Mutational analysis of a nanobody designed against RelE

The target is the bacterial mRNA interferase RelE.

Target sequence: MGYTIKFSAHAARSFRKLPRQIQVRLYAAIEPLKDDPRLPGSEKLKGSNNAYRVRVGDYRVLYEIMDDELVVYIIETGHRREVYRS

Starting nanobody, numbered sequentially along the chain: DVQLVESGGGLVQPGGSLRLSCAASGFTSDIYTMGWFRQAPGKEREFIGAIFVKINAPYYEVSEKGRFTISRDNSKNTLYLQMNSLRPEDTAVYYCAADTDGSPDGDYDYWGQGTLVTVSS

Here is the predicted structure of the unmutated complex.
């Protein structure tokens, strides 16, 4: 019983602009979310219903967990200074 | 030689469904992104959505309303577009495209020949 990863259009655009080496590192952090979107390395964001963040060096991945649909929806990717918090 | 070959187009009535396929062959390097585009007569080519191949994660144009689903079979190197609740305005030639260079601004460097979808009552 696994989750499907989807990107918002905004997050996908930001992801494509990242250096290739960073994309590879982010892939390694995102892939395990398919099995457990609440891994110990993720943080639930304050003031949100179901938004989370995963940190990879100076980079962040923001996502929402949609348990009914079994979807992890990536809402932002990028450098920590450019990734917004809810 | 590098090829993208679309198939599955045809004539369908409004409200119907079609599943398009895009078979990729001859690629010697990794494909970063595969995507679907369409072009109706007299209109500009329109981005529908794409998939990040390595993690099998799709994304869609902001205006997409959930009638279309992109998926990919890694073992067959085939990209799919499932189209539901089709309308006459979905009539277009549908193109598969691949980005092998990882361009930040999203230029696709390989394109298929297209498959025609006609939605008519």
């Amino acid at each position: 019983m696994g989750y499907t990863i989807k990107f918002s259009a905004h997050a996908a655009r930001s992801f494509r602009k990242l250096p290739r080496q960073i994309q590879v590192r982010l892939y390694a952090a995102i892939e395990p979310l398919k099995d457990d979107p609440r891994l110990p390395g993720s943080e639930k964001l304050k003031g949100s219903n179901n938004a989370y963040r995963v940190r990879v060096g100076d980079y962040r991945v923001l996502y929402e967990i949609m348990d009914d649909e079994l979807v992890v929806y990536i809402i932002e990717t990028g450098h920590r200074r450019e990734v917004y918090r809810s | 030689d590098v090829q993208l070959v679309e198939s599955g187009g045809g004539l369908v009535q409004p409200g119907g469904s079609l599943r398009l396929s895009c078979a990729a062959s001859g690629f010697t390097s990794d494909i970063y992104t595969m995507g679907w585009f369409r072009q109706a007569p007299g209109k500009e080519r329109e981005f529908i959505g794409a998939i990040f191949v390595k993690i099998n994660a799709p994304y869609y144009e902001v205006s997409e309303k959930g009638r279309f689903t992109i998926s990919r079979d890694n073992s067959k190197n085939t990209l799919y577009l499932q189209m539901n609740s089709l309308r006459p305005e979905d009539t277009a030639v549908y193109y598969c495209a691949a980005d092998t260079d990882g361009s930040p601004d999203g230029d696709y460097d390989y394109w298929g020949q297209g498959t025609l979808v006609t939605v008519s009552s």

All structures and binding changes described here are computational predictions rather than laboratory measurements.

1. On balance, P58T/Y108F is predicted to bind far better than the starting nanobody. In CDR2, Thr58 gives up proline's packing against RelE Lys6 but keeps the backbone hydrogen bond to RelE Phe7. In CDR3, Phe108 rests against RelE Arg16, which tyrosine only grazed. That arginine also exchanges a hydrogen bond with binder Tyr59 for a backbone hydrogen bond with binder Asp107, while binder Tyr32 gains contact with RelE Tyr27. Neither mutation can be credited alone, and the variant becomes the parent.

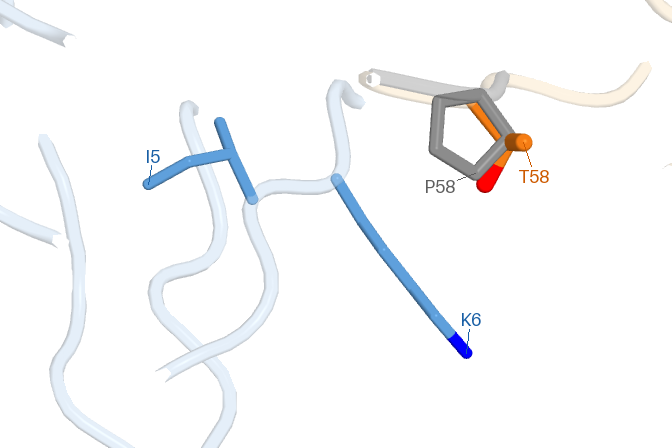
P58T beside RelE Ile5 and Lys6, with the old side chain gray, the new one orange and target residues blue. Throughout, dashed lines are the polar contacts of just the one model drawn; a bond that most other predictions lack is treated as absent in the text.

2. The predicted effect of Y32R/S103L on binding is strongly negative. In CDR1, Tyr32 lies against RelE Arg20 and Tyr27, whereas Arg32 loses this packing and brings a positive charge close to Arg20, probably causing repulsion. In CDR3, Leu103 loses serine's faint contact with RelE Arg16. The parent is retained.

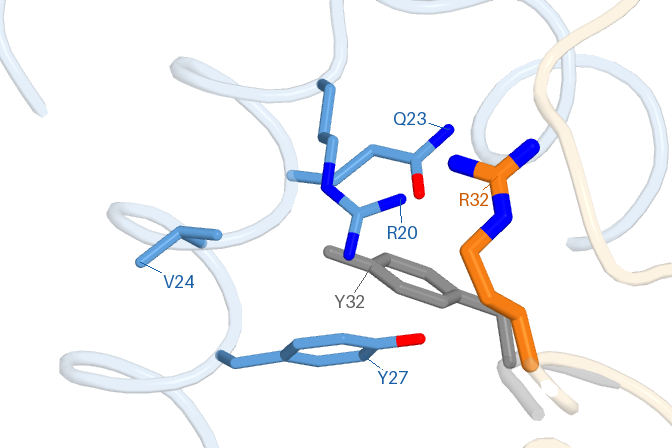
Y32R with RelE Arg20, Gln23, Val24 and Tyr27.

3. Modelling of T33V/F108Y indicates impaired binding. In CDR1, Val33 still meets RelE Arg16 but lacks the hydroxyl through which threonine hydrogen-bonds to it. Tyr108 adds its own hydrogen bond to that arginine, and binder Phe52 gains contact with RelE Tyr27. The contacts therefore do not clearly explain the decline, and neither mutation is kept.

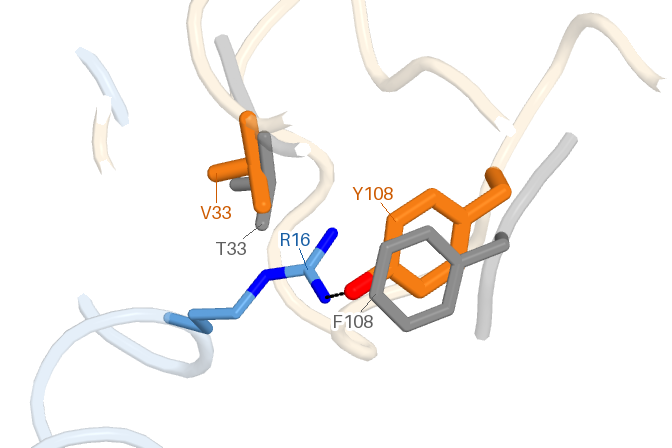
T33V/F108Y around RelE Arg16.

4. The F52R/D101T variant, modelled with RelE, appears to be a much weaker binder. In the parent, Phe52 of CDR2 nestles among RelE Phe7, Ala12, Phe15 and Arg16, and Asp101 of CDR3 forms a salt bridge with RelE Arg20. The variant cannot be placed reliably and is dropped. Putting a charge into a largely nonpolar patch and removing an ion pair are both plausible causes.

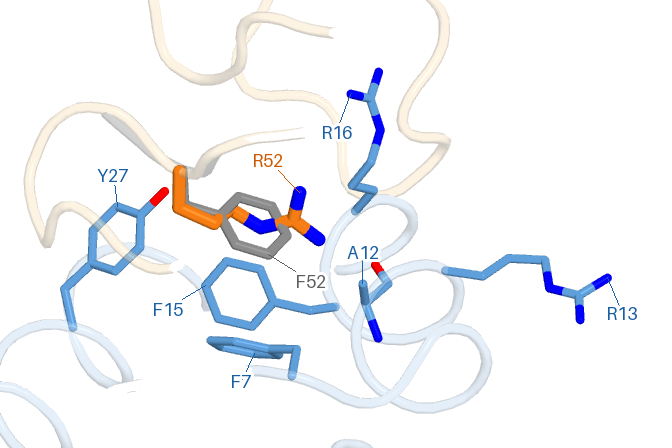
F52R overlaid on the parent's pose, near RelE Phe7, Ala12, Phe15 and Arg16.

5. The overall prediction for F52Y/S103Y is much poorer binding. No dependable arrangement of the complex emerges, so the new contacts are unknown. The patch around RelE Phe7 and Phe15 may not accept a hydroxyl on binder residue 52, or a ring may be too bulky where Ser103 skims RelE Arg16. The parent stands.

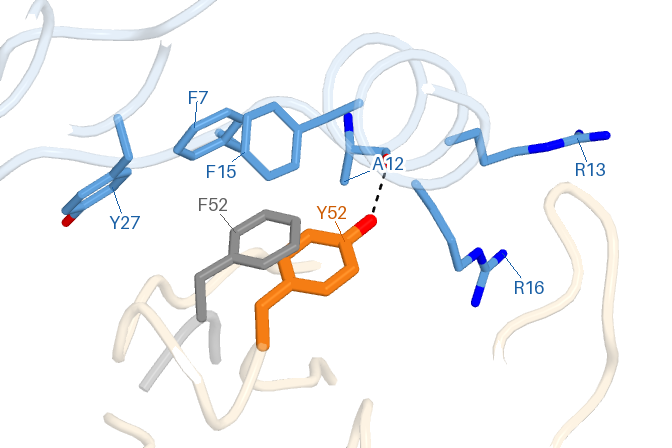
F52Y with RelE Phe7, Ala12, Phe15 and Arg16.

6. The computed effect of Y32F/T33L on binding is negative. Phe32 keeps tyrosine's contact with RelE Arg20 but not with Tyr27. Leu33 lies against RelE Arg16 without threonine's hydrogen bond, and the backbone hydrogen bond between binder Asp107 and that arginine also disappears. These losses may together account for the decline, and the pair is discarded.

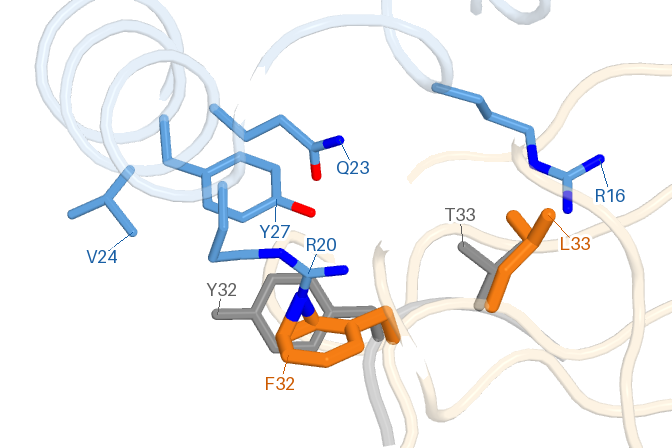
Y32F/T33L with RelE Arg16, Arg20 and Tyr27.

7. For S103E/P104W, the model indicates severely impaired binding. The parent's Ser103 and Pro104 only brush RelE Arg16 and Lys17, respectively, and the variant's position is uncertain, so contacts explain little. Replacing a rigid proline with bulky tryptophan, next to a new charge, may reshape CDR3. Neither mutation is adopted.

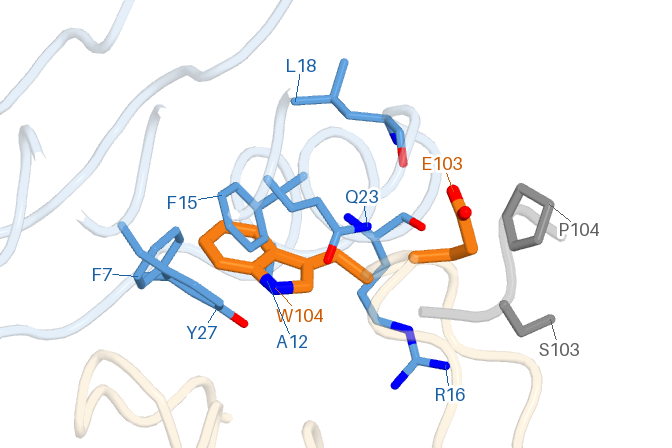
S103E/P104W overlaid on the parent's pose, near RelE Phe15, Arg16, Leu18 and Gln23.

8. Modelled with the target, F52N/S103F seems a far weaker binder. Small, polar asparagine is unlikely to reproduce the packing of Phe52 against RelE Phe7 and Phe15, while Phe103 adds bulk where serine hardly reaches RelE Arg16. Without a trustworthy model of the complex, both explanations remain inferences. The parent is unchanged.

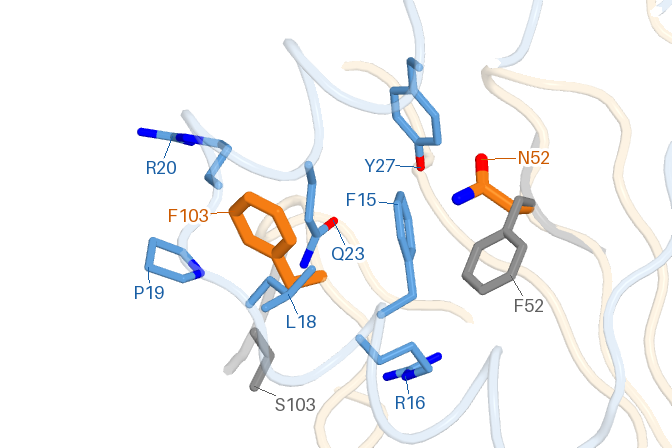
F52N/S103F overlaid on the parent's pose, near RelE Phe15, Arg16, Arg20 and Tyr27.

9. The net prediction for K54P/D99E is improved binding. In CDR2, Pro54 preserves lysine's contact with RelE Tyr27. In CDR3, the salt bridge from Asp99 to RelE Arg16 gives way to one from Glu99 to RelE Arg20, and binder Thr33 loses its hold on Arg16. Glutamate's longer reach may help, as may a stiffer CDR2 carrying less positive charge toward a basic surface. This variant becomes the parent.

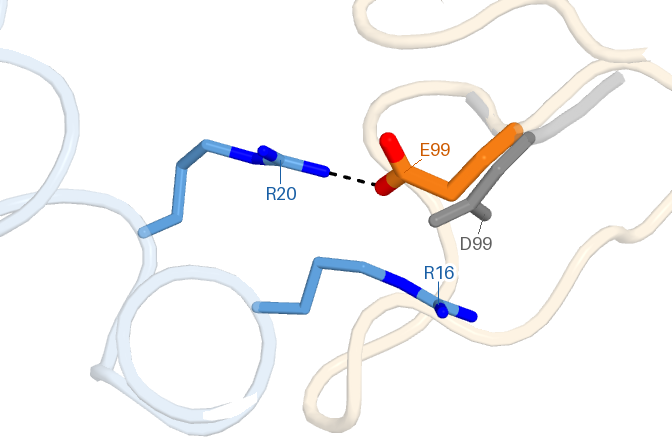
D99E with RelE Arg16 and Arg20.

10. The expected effect of T33V/D105P on binding is positive. Asp105 grazes only RelE Arg16, whereas Pro105 also lightly meets Leu18, Arg20 and Gln23. Binder Tyr59 regains its hydrogen bond to RelE Arg16, and binder Ser103 gains a backbone hydrogen bond to RelE Arg20, suggesting that proline settles the loop. Val33 just reaches RelE Arg16 and, unlike in variant 3, replaces a threonine with no stable target contact to lose. Both mutations pass into the new parent.

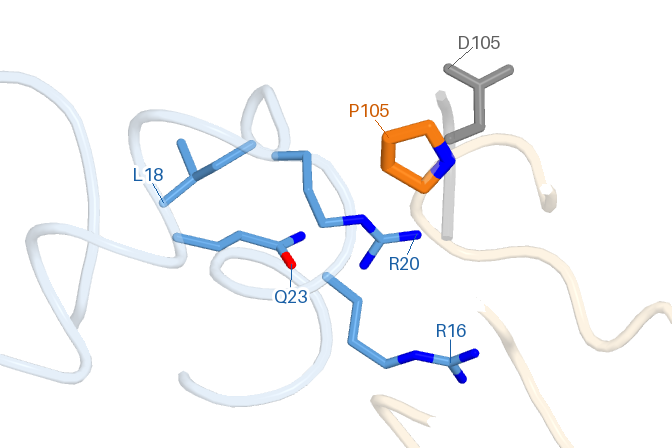
D105P with RelE Arg16, Leu18, Arg20 and Gln23.

11. On balance, N56T/P105A leaves predicted binding about the same. Thr56, like asparagine, sits at the fringe of RelE Ile5 and Lys34, and Ala105 keeps proline's light contacts. This suggests some tolerance at both positions, and that the proline ring itself is not essential at 105. The parent is kept.

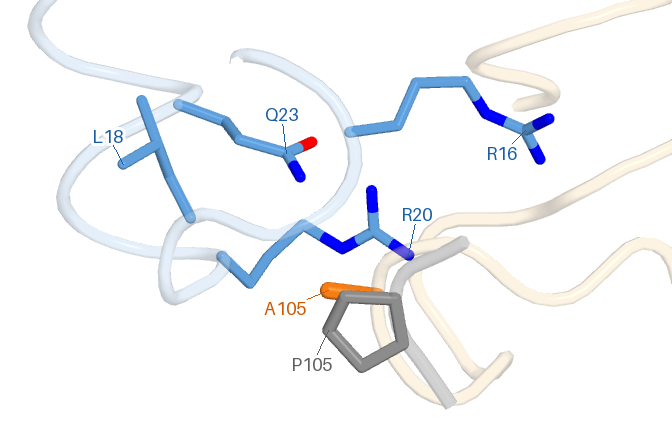
P105A with RelE Arg16, Leu18, Arg20 and Gln23.

12. The modelled effect of D101Y/G106Y on binding is sharply negative. Tyr101 makes a backbone hydrogen bond to RelE Arg20, which Asp101 by now scarcely contacts. Tyr106 leans on RelE Arg16 and Lys17 and hydrogen-bonds to the latter's backbone, but glycine's backbone pairing with Arg16 is lost. Although binder Tyr32 engages RelE Gln23, binder Phe52 and Ile55 part from RelE Tyr27 and Ile30, respectively. The new contacts seem to come at the expense of CDR2 packing, and the variant is set aside.

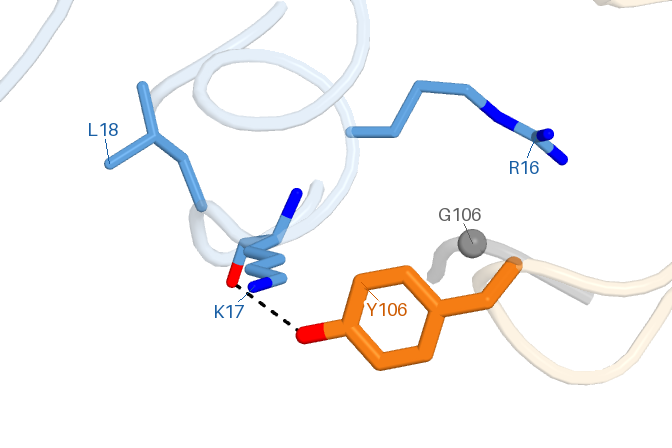
G106Y with RelE Arg16, Lys17 and Leu18.

13. Modelling of V33D/P104Y points to greatly impaired binding. Val33 and Pro104 make only marginal contact with RelE Arg16 and Arg20, respectively, and the variant has no reliable placement, leaving the cause unclear. Aspartate may be costly to bury at 33, or CDR3 may depend on Pro104, as variant 7 also suggests. The parent remains.

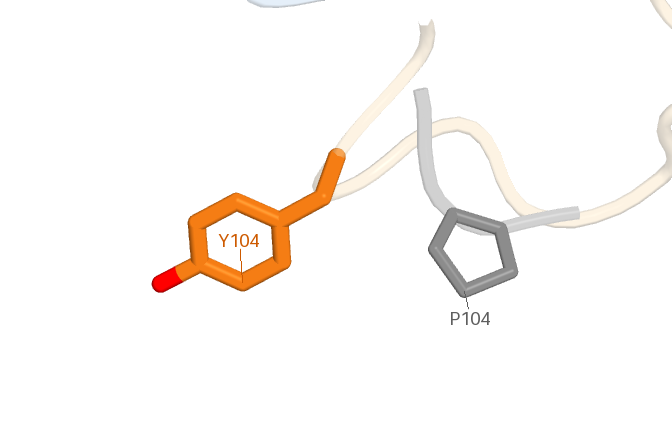
P104Y, with no RelE residue close enough to be drawn.

14. The Y59K/F108W variant appears, when modelled, to bind much more weakly. In the parent, Tyr59 covers RelE Phe7, Ala12 and Arg16 and hydrogen-bonds to the arginine, which binder Phe108 also flanks. The new geometry is unresolved, but lysine probably offers repulsion in place of aromatic packing, and tryptophan may be too large. Both mutations are dropped.

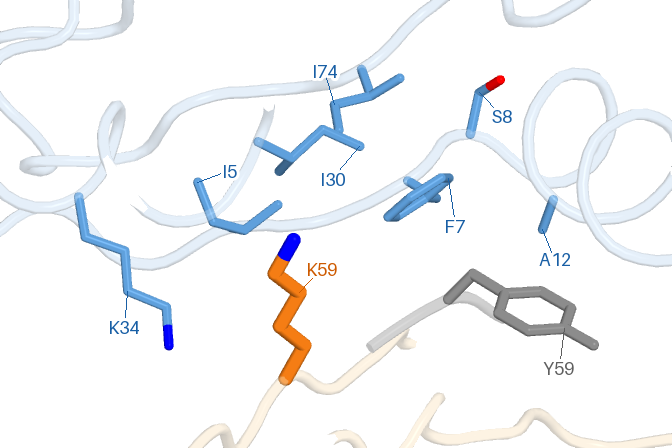
Y59K overlaid on the parent's pose, near RelE Ile5, Phe7 and Ala12.

15. The overall prediction for Y32D/P54W is far poorer binding. The parent's Tyr32 and Pro54 rest on RelE Arg20 and Tyr27, respectively, but the variant finds no convincing orientation. Aspartate, though opposite in charge to arginine, may be too short to replace a ring, and tryptophan may crowd CDR2. The parent is retained.

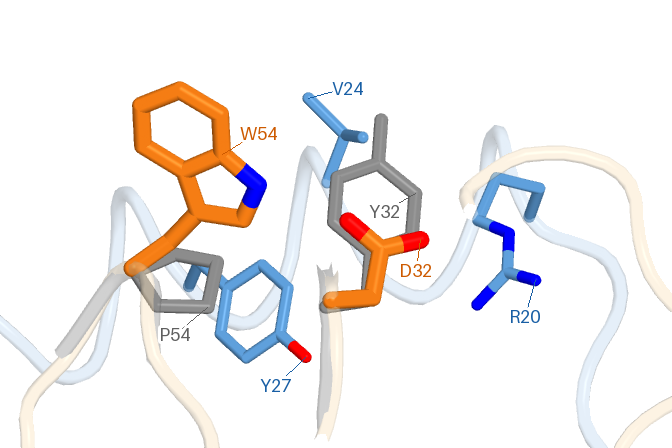
Y32D/P54W overlaid on the parent's pose, near RelE Arg20, Val24 and Tyr27.

16. The computed effect of Y32W/V33Q on binding is strongly negative. Trp32 extends tyrosine's contact with RelE Arg20 to Val24 and Tyr27, and Gln33 presses against RelE Arg16 more fully than valine. However, binder Glu99 loses a salt bridge that it makes with Arg16 in the current parent. The larger side chains may disturb this pairing, and neither is kept.

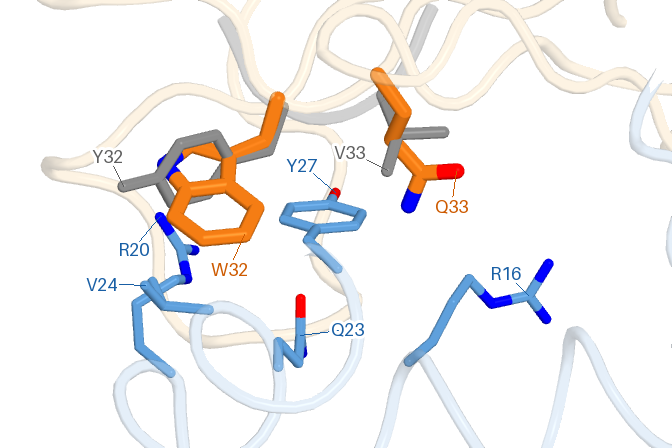
Y32W/V33Q with RelE Arg16, Arg20, Val24 and Tyr27.

The best design is variant 10, which carries T33V/K54P/P58T/D99E/D105P/Y108F and is predicted to bind far better than the starting nanobody, with a confidently modelled interface.

Final sequence: DVQLVESGGGLVQPGGSLRLSCAASGFTSDIYVMGWFRQAPGKEREFIGAIFVPINATYYEVSEKGRFTISRDNSKNTLYLQMNSLRPEDTAVYYCAAETDGSPPGDFDYWGQGTLVTVSS

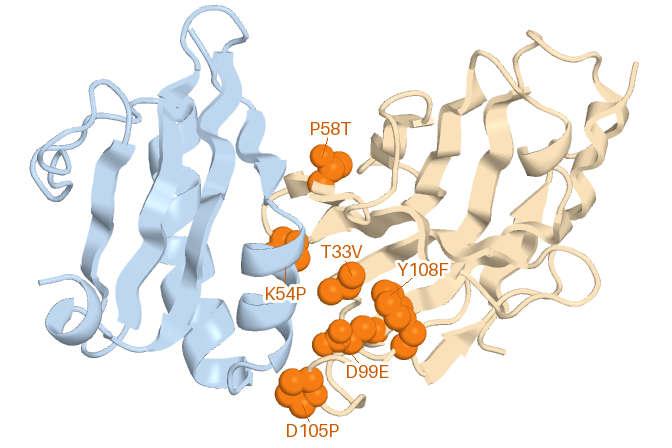
The final complex, with RelE pale blue, the nanobody pale orange and side chains that differ from the start as orange spheres.

The predictions favor a binder whose CDR2 covers the nonpolar surface around RelE Phe7, Ala12, Phe15 and Tyr27. Here the nanobody uses aromatic Phe52 and Tyr59 and aliphatic Pro54, Ile55 and Ala57, while its Thr58 backbone pairs with the RelE strand at Ile5 and Phe7. They also favor surrounding RelE Arg16 and Arg20 with complementary binder groups: acidic Glu99 bridging both, the rings of Phe108 and Tyr32 alongside, and backbone hydrogen bonds from Thr100, Ser103 and Gly106. Compact residues appear to suit binder positions 33 and 105.

Predicted binding suffers in variants that put positive charge at binder positions 32, 52 or 59, otherwise replace Tyr32 or Phe52, or add bulk at 33, 103, 104 or 106. Because every mutation is tested with a partner, these individual preferences remain inferences. Extra contacts seem worth little when they displace the CDR2 packing or the pairing with the target's arginines.